Q: The target is filamin from Pancrustacea: MKVYDVTAIKVKNVNNGTVGKPVVFLVETSQAGPGNLEVTVNGGRVPTSAQAQGQHTYAISFTPREAQNHTVELRFNGQDVPGSPFTCKHPFEC

The starting nanobody, numbered sequentially along its chain, is: QVQLQESGGGLVQAGGSLRLSCAASGRTSSIYAMGWFRQAPGKEREFVATVNRSGDFSVYADFVKGRFTLSRDNAKNMVYLQMNSLKPEDTAVYYCGATENDSPFTPDPSDYYWGQGTQVTVSS

A: All structures and binding effects here are computed predictions rather than measurements.

Q: What does S54K/D56N do to the nanobody?

A: Predicted affinity rises sharply, making this the baseline. In CDR2, N56 keeps the aspartate's backbone pairing with target T48 and adds a hydrogen bond to the backbone of target G44. Position 54 makes no steady contact before or after. The pose shifts too, and neither change can take sole credit.

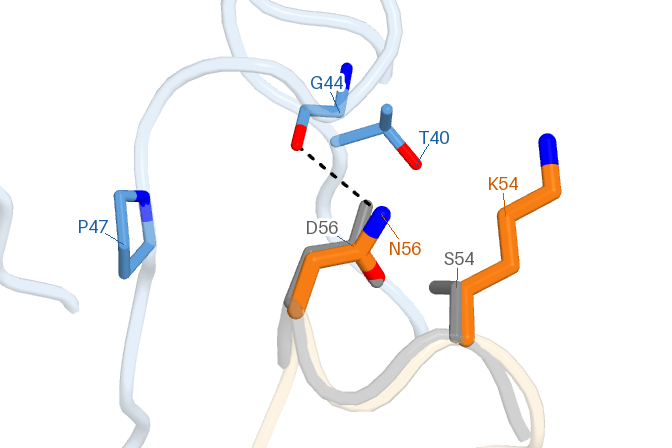
D56N and S54K near target T40, G44 and P47, with old side chains gray, new ones orange and target residues blue. Dashes in these pictures mark polar contacts in a single prediction; only those that persist from model to model count as bonds in the text.

Q: With those carried forward, what about S58N/P104V?

A: It ranks worse. Position 58 still pairs with target T48 and A50 through its backbone, and CDR3 residue 104 only grazes filamin either way. The contacts leave the drop unexplained.

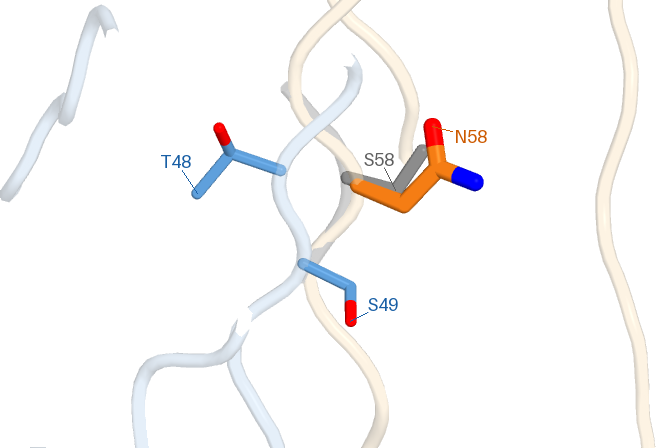
S58N beside target T48 and S49.

Q: How does F57M/S58K fare?

A: Predicted affinity is about level, so the baseline stays. Methionine keeps the ring's packing against target T48, S49 and A50 but loses E38 and V39, while K58 retains the backbone pairing. Binder Y32 and N52 lose their hydrogen bonds to target E38, perhaps offset by new contacts from S103 and F105 in CDR3.

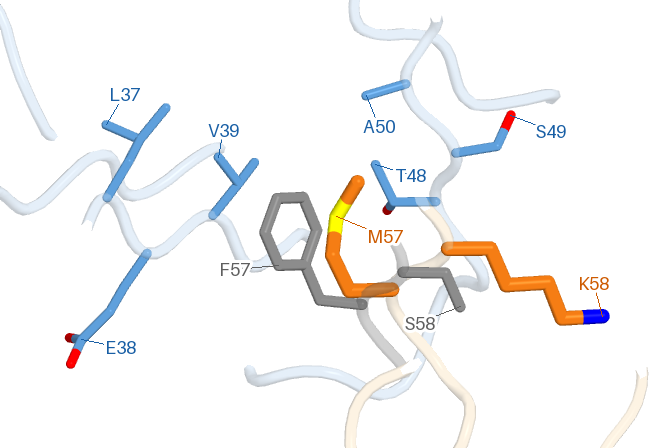
F57M and S58K with target L37 to V39 and T48 to A50.

Q: And N56S/T106S?

A: It ranks about the same and is not kept. S56 still lies against target G44 and pairs with T48, but lacks the hydrogen bond to G44, suggesting that bond is dispensable. In CDR3, residue 106 remains at the fringe of the interface.

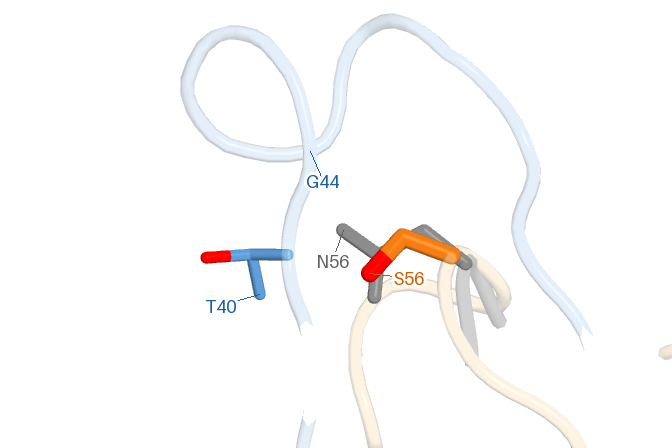
N56S near target T40 and G44.

Q: What happens with N52S/N101D?

A: Predicted affinity falls. The shorter serine in CDR2 loses the hydrogen bond to target E38, and binder N56 loses its bond to target G44. CDR3 residue 101 has no steady contact in either form, though its new charge could also matter.

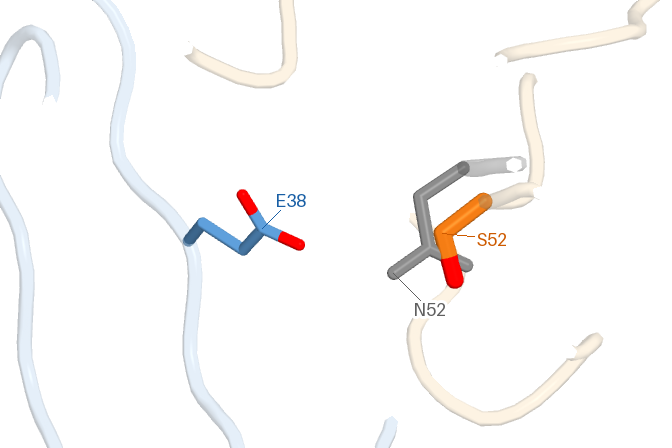
N52S with target E38.

Q: What about N52H/S58N?

A: This candidate ranks worse. H52 keeps the hydrogen bond to target E38 and packs against it, and N58 adds contact with target S49. Binder D62, however, loses a backbone hydrogen bond to target Q51. With contacts both gained and lost, the cause is unclear.

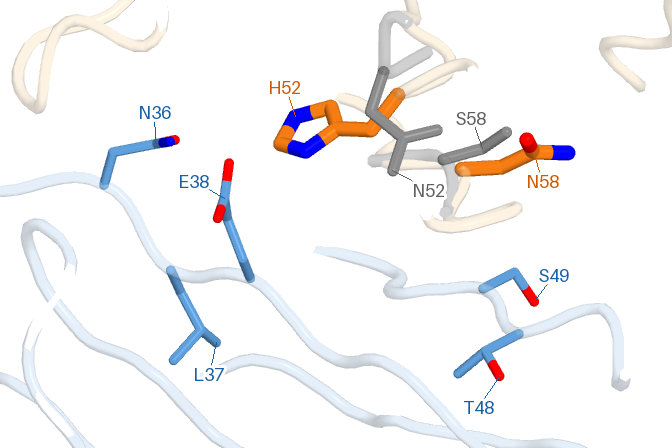
S58N and N52H with target N36 to E38, T48 and S49.

Q: How does N56L/F105W compare?

A: Predicted affinity falls steeply. Leucine trades the contacts with target G44 for packing against P47. Where F105 only brushed the surface, tryptophan settles against target N36, L37, A50 and Y58. Meanwhile binder Y32, N52 and F57 all lose hold of target E38, so the larger ring may fit at the expense of existing contacts.

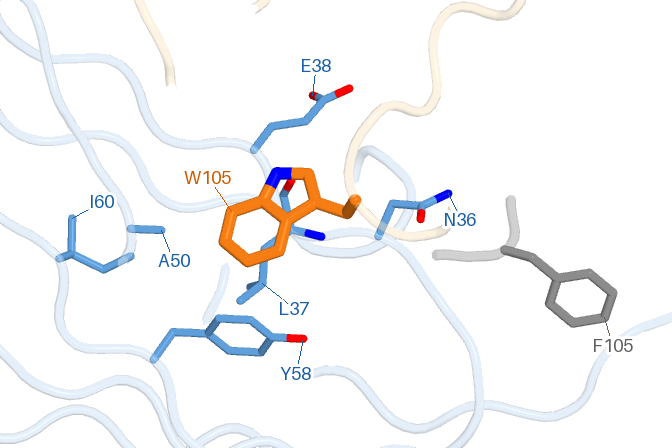
F105W near target N36, L37, A50 and Y58, with the old binder laid onto the new pose.

Q: And F105Y/T106H?

A: It ranks worse than the baseline. Tyrosine gains packing against target Y58, while histidine loses threonine's faint contacts with target G35, N36 and Y58. Either change could be responsible.

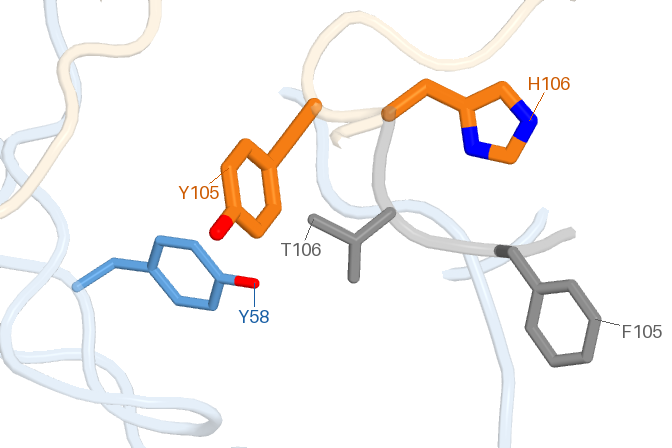
F105Y and T106H near target Y58, with the old binder laid onto the new pose.

Q: What does F57M/S103F do?

A: It ranks far worse. F103 presses against target N36 and E38, where serine made little contact. M57 loses the ring's contact with that glutamate, and binder Y32 and N52 lose their bonds to it. Since F57M/S58K tolerates those same losses, a greasy ring beside the carboxylate is a plausible added cost.

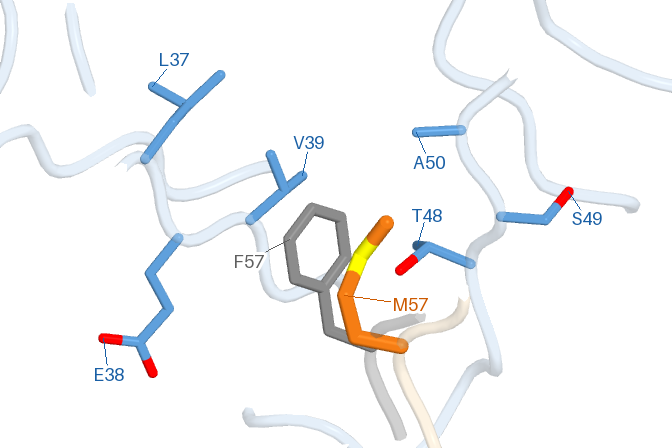
F57M with target L37 to V39 and T48 to A50.

Q: How about S58Q/P104Y?

A: Predicted affinity falls. Q58 preserves the backbone bonds to target T48 and A50, and Y104 finds no steady partner where proline skimmed target G35 and N36. Proline may help shape CDR3, but the contacts do not settle it.

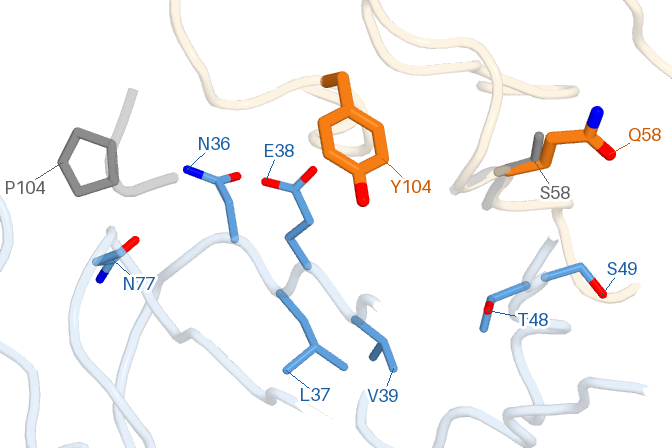
S58Q and P104Y with target N36 to V39, T48, S49 and N77.

Q: What comes of Y32L/N56Q?

A: A large fall in predicted affinity. In CDR1, leucine lacks the hydroxyl that lets tyrosine bond to target E38. The longer Q56 stays against target G44 but loses its hydrogen bond there. Each bond is lost harmlessly in another candidate, so their joint loss or the fit of the new side chains may matter.

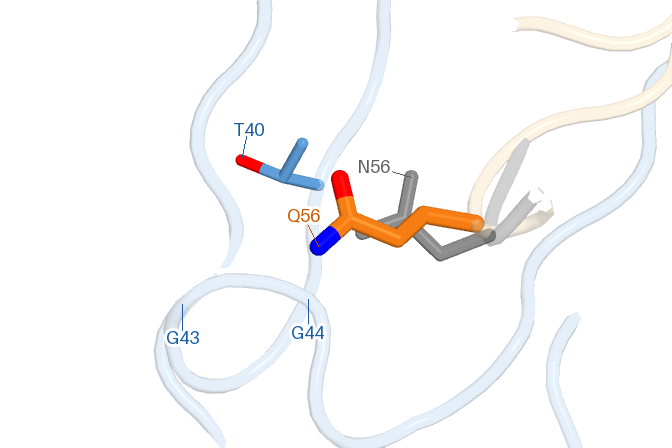
N56Q near target T40, G43 and G44.

Q: And F57L/F105L?

A: The pair ranks worse. F57 spans five residues on two target strands, whereas leucine reaches only target T48, and the hydrogen bonds to target E38 disappear. L105 gains packing against target L37 and Y58, apparently too little to compensate.

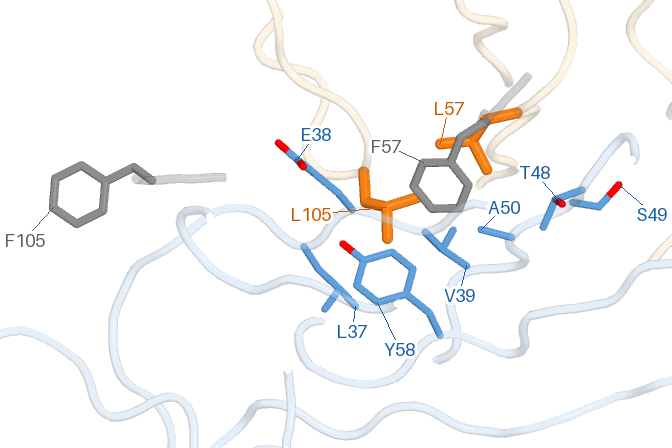
F57L and F105L with target L37 to V39, T48 to A50 and Y58.

Q: Where does N52P/T106R rank?

A: Far worse, with no reliable pose from which to read contacts. Proline cannot donate the hydrogen bond N52 gives target E38 and may distort CDR2, while arginine adds bulk and charge at a lightly touching position.

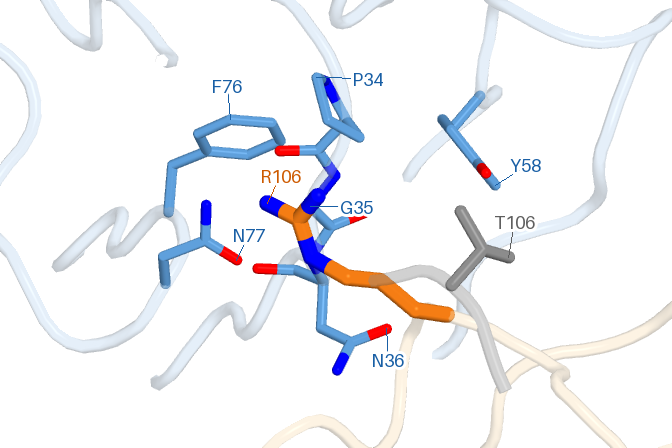
T106R near target G35, N36 and Y58, with the variant laid onto the baseline's pose.

Q: What about N56H/F105M?

A: Predicted affinity is essentially unchanged, and the baseline stands. Histidine gives up the hydrogen bond to target G44 but rests against both G44 and T40. Methionine meets target L37 and Y58, replacing phenylalanine's glancing contacts. The added packing brings no net gain.

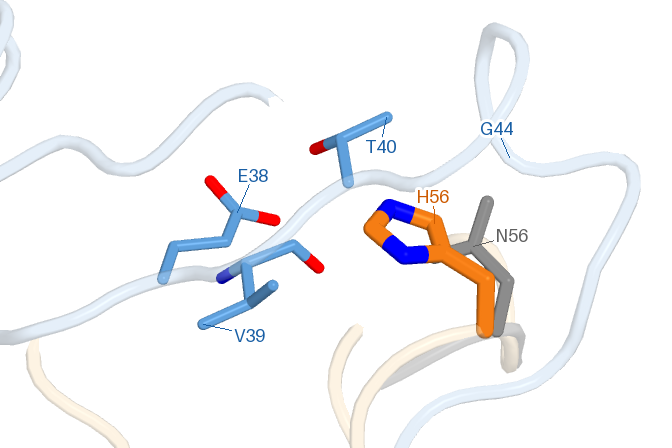
N56H beside target E38, V39, T40 and G44.

Q: How does N52Y/P104H do?

A: It ranks far worse, and the binder cannot be placed with confidence. Tyrosine may be too large for the spot where N52 bonds to target E38, and replacing proline could loosen CDR3.

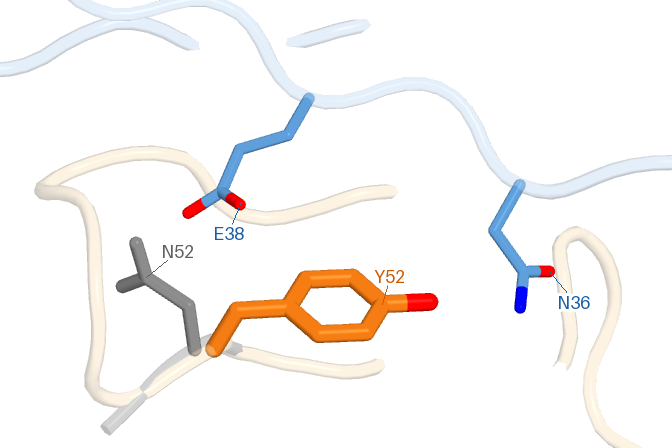
N52Y near target N36 and E38, with the variant laid onto the baseline's pose.

Q: And G55S/T106D?

A: Predicted affinity rises, and this becomes the baseline. Glycine made no steady contact, but S55 hydrogen-bonds to target E38, while binder Y32 lets go of it. Binder N56, F57 and S58 gain packing against target P47, I60 and S49 respectively. D106 only grazes target N36, so a snugger CDR2 is the likelier explanation, though neither change is tested alone.

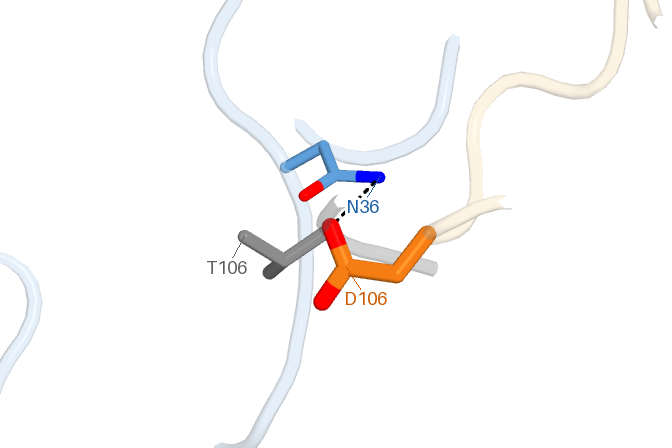
T106D near target N36, with the old binder laid onto the new pose.

Q: On that baseline, what does N56Q/S58D do?

A: Predicted affinity falls sharply, and the pose is uncertain. Both original residues pair with the target strand carrying T48 and A50. Glutamine's extra length may fit poorly by target G44, and aspartate, a poor strand former, could weaken the pairing.

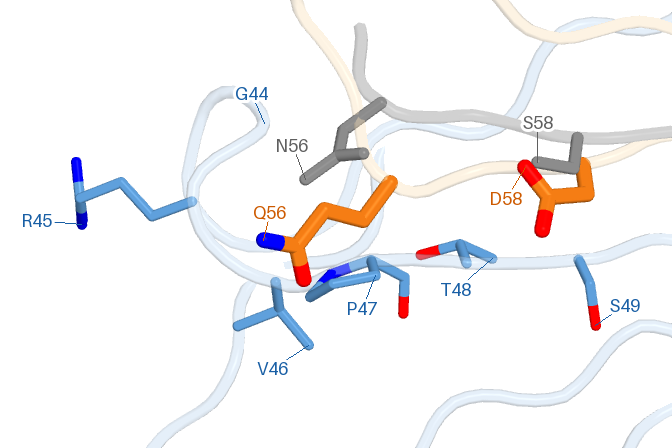
N56Q and S58D along target G44 to S49, with the variant laid onto the baseline's pose.

Q: What about S55D/P104S?

A: This ranks far worse, with no dependable pose. Aspartate puts a negative charge where serine bonds to target E38, which suggests repulsion. Replacing P104 may also disturb its backbone bond to target N36 and its packing against N77 in this baseline.

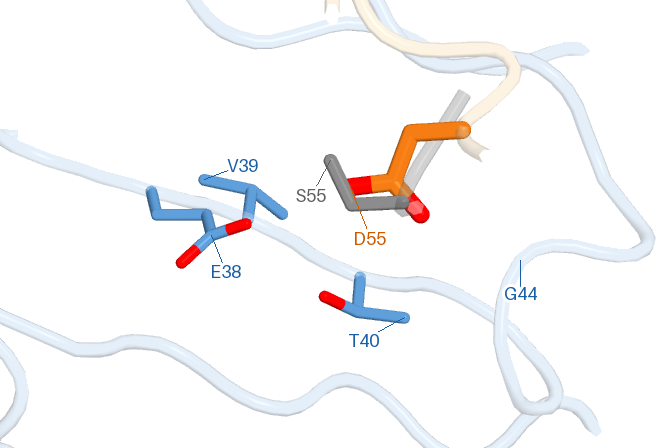
S55D near target E38, V39, T40 and G44, with the variant laid onto the baseline's pose.

Q: And N52D/F57H?

A: Predicted affinity falls a long way, and the new contacts cannot be assigned. N52 sits just at the edge of target E38, so an acid there may be repelled. The smaller, more polar histidine may also fail to replace F57's broad packing.

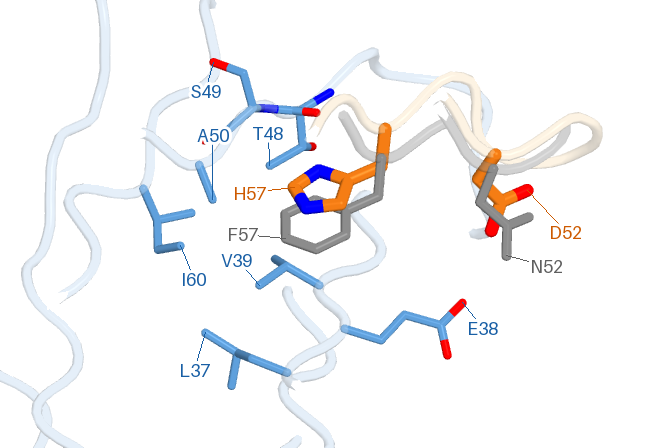
F57H and N52D near target L37 to V39, T48 to A50 and I60, with the variant laid onto the baseline's pose.

Q: Which design is best overall?

A: The one carrying S54K/G55S/D56N/T106D, which ranks far better than the start and has a confidently predicted interface: QVQLQESGGGLVQAGGSLRLSCAASGRTSSIYAMGWFRQAPGKEREFVATVNRKSNFSVYADFVKGRFTLSRDNAKNMVYLQMNSLKPEDTAVYYCGATENDSPFDPDPSDYYWGQGTQVTVSS

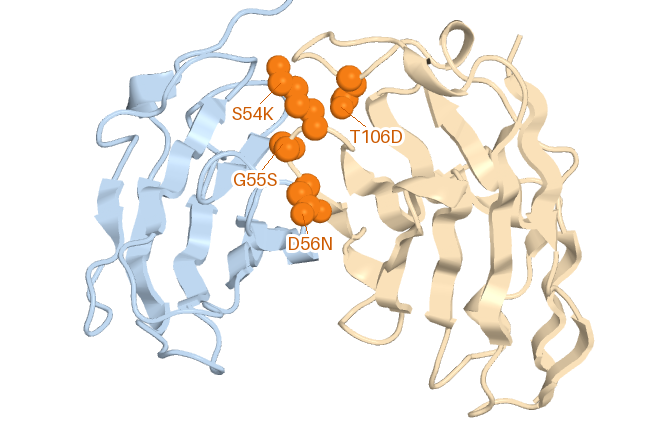
The final complex, with filamin pale blue, the nanobody pale orange and side chains that differ from the start as orange spheres.

Q: What does this target want from a binder?

A: The predictions favor strand pairing, with the backbones of binder N56, S58 and Y60 bonded to target T48, A50 and A52. Framework residues A61, D62 and G66 extend the interface along target Q51 to G54. In CDR2 they favor a small hydrogen-bond donor at 55 facing target E38, and an uncharged polar residue at 56, where asparagine, serine and histidine appear to suit but glutamine does not. Position 57 prefers a broad hydrophobic side chain, with methionine tolerated in one pairing. Serine suits 58, and only the candidate with lysine there holds level.

In CDR3, the best model keeps P104 against target N36 and N77, and F105 against target K2, Y4 and N77. The predictions discourage replacing binder N52 or P104, placing acids or bulky rings near target E38, and enlarging CDR3 residues simply to add contact. Because every change comes paired with another, these preferences for single positions remain inferences.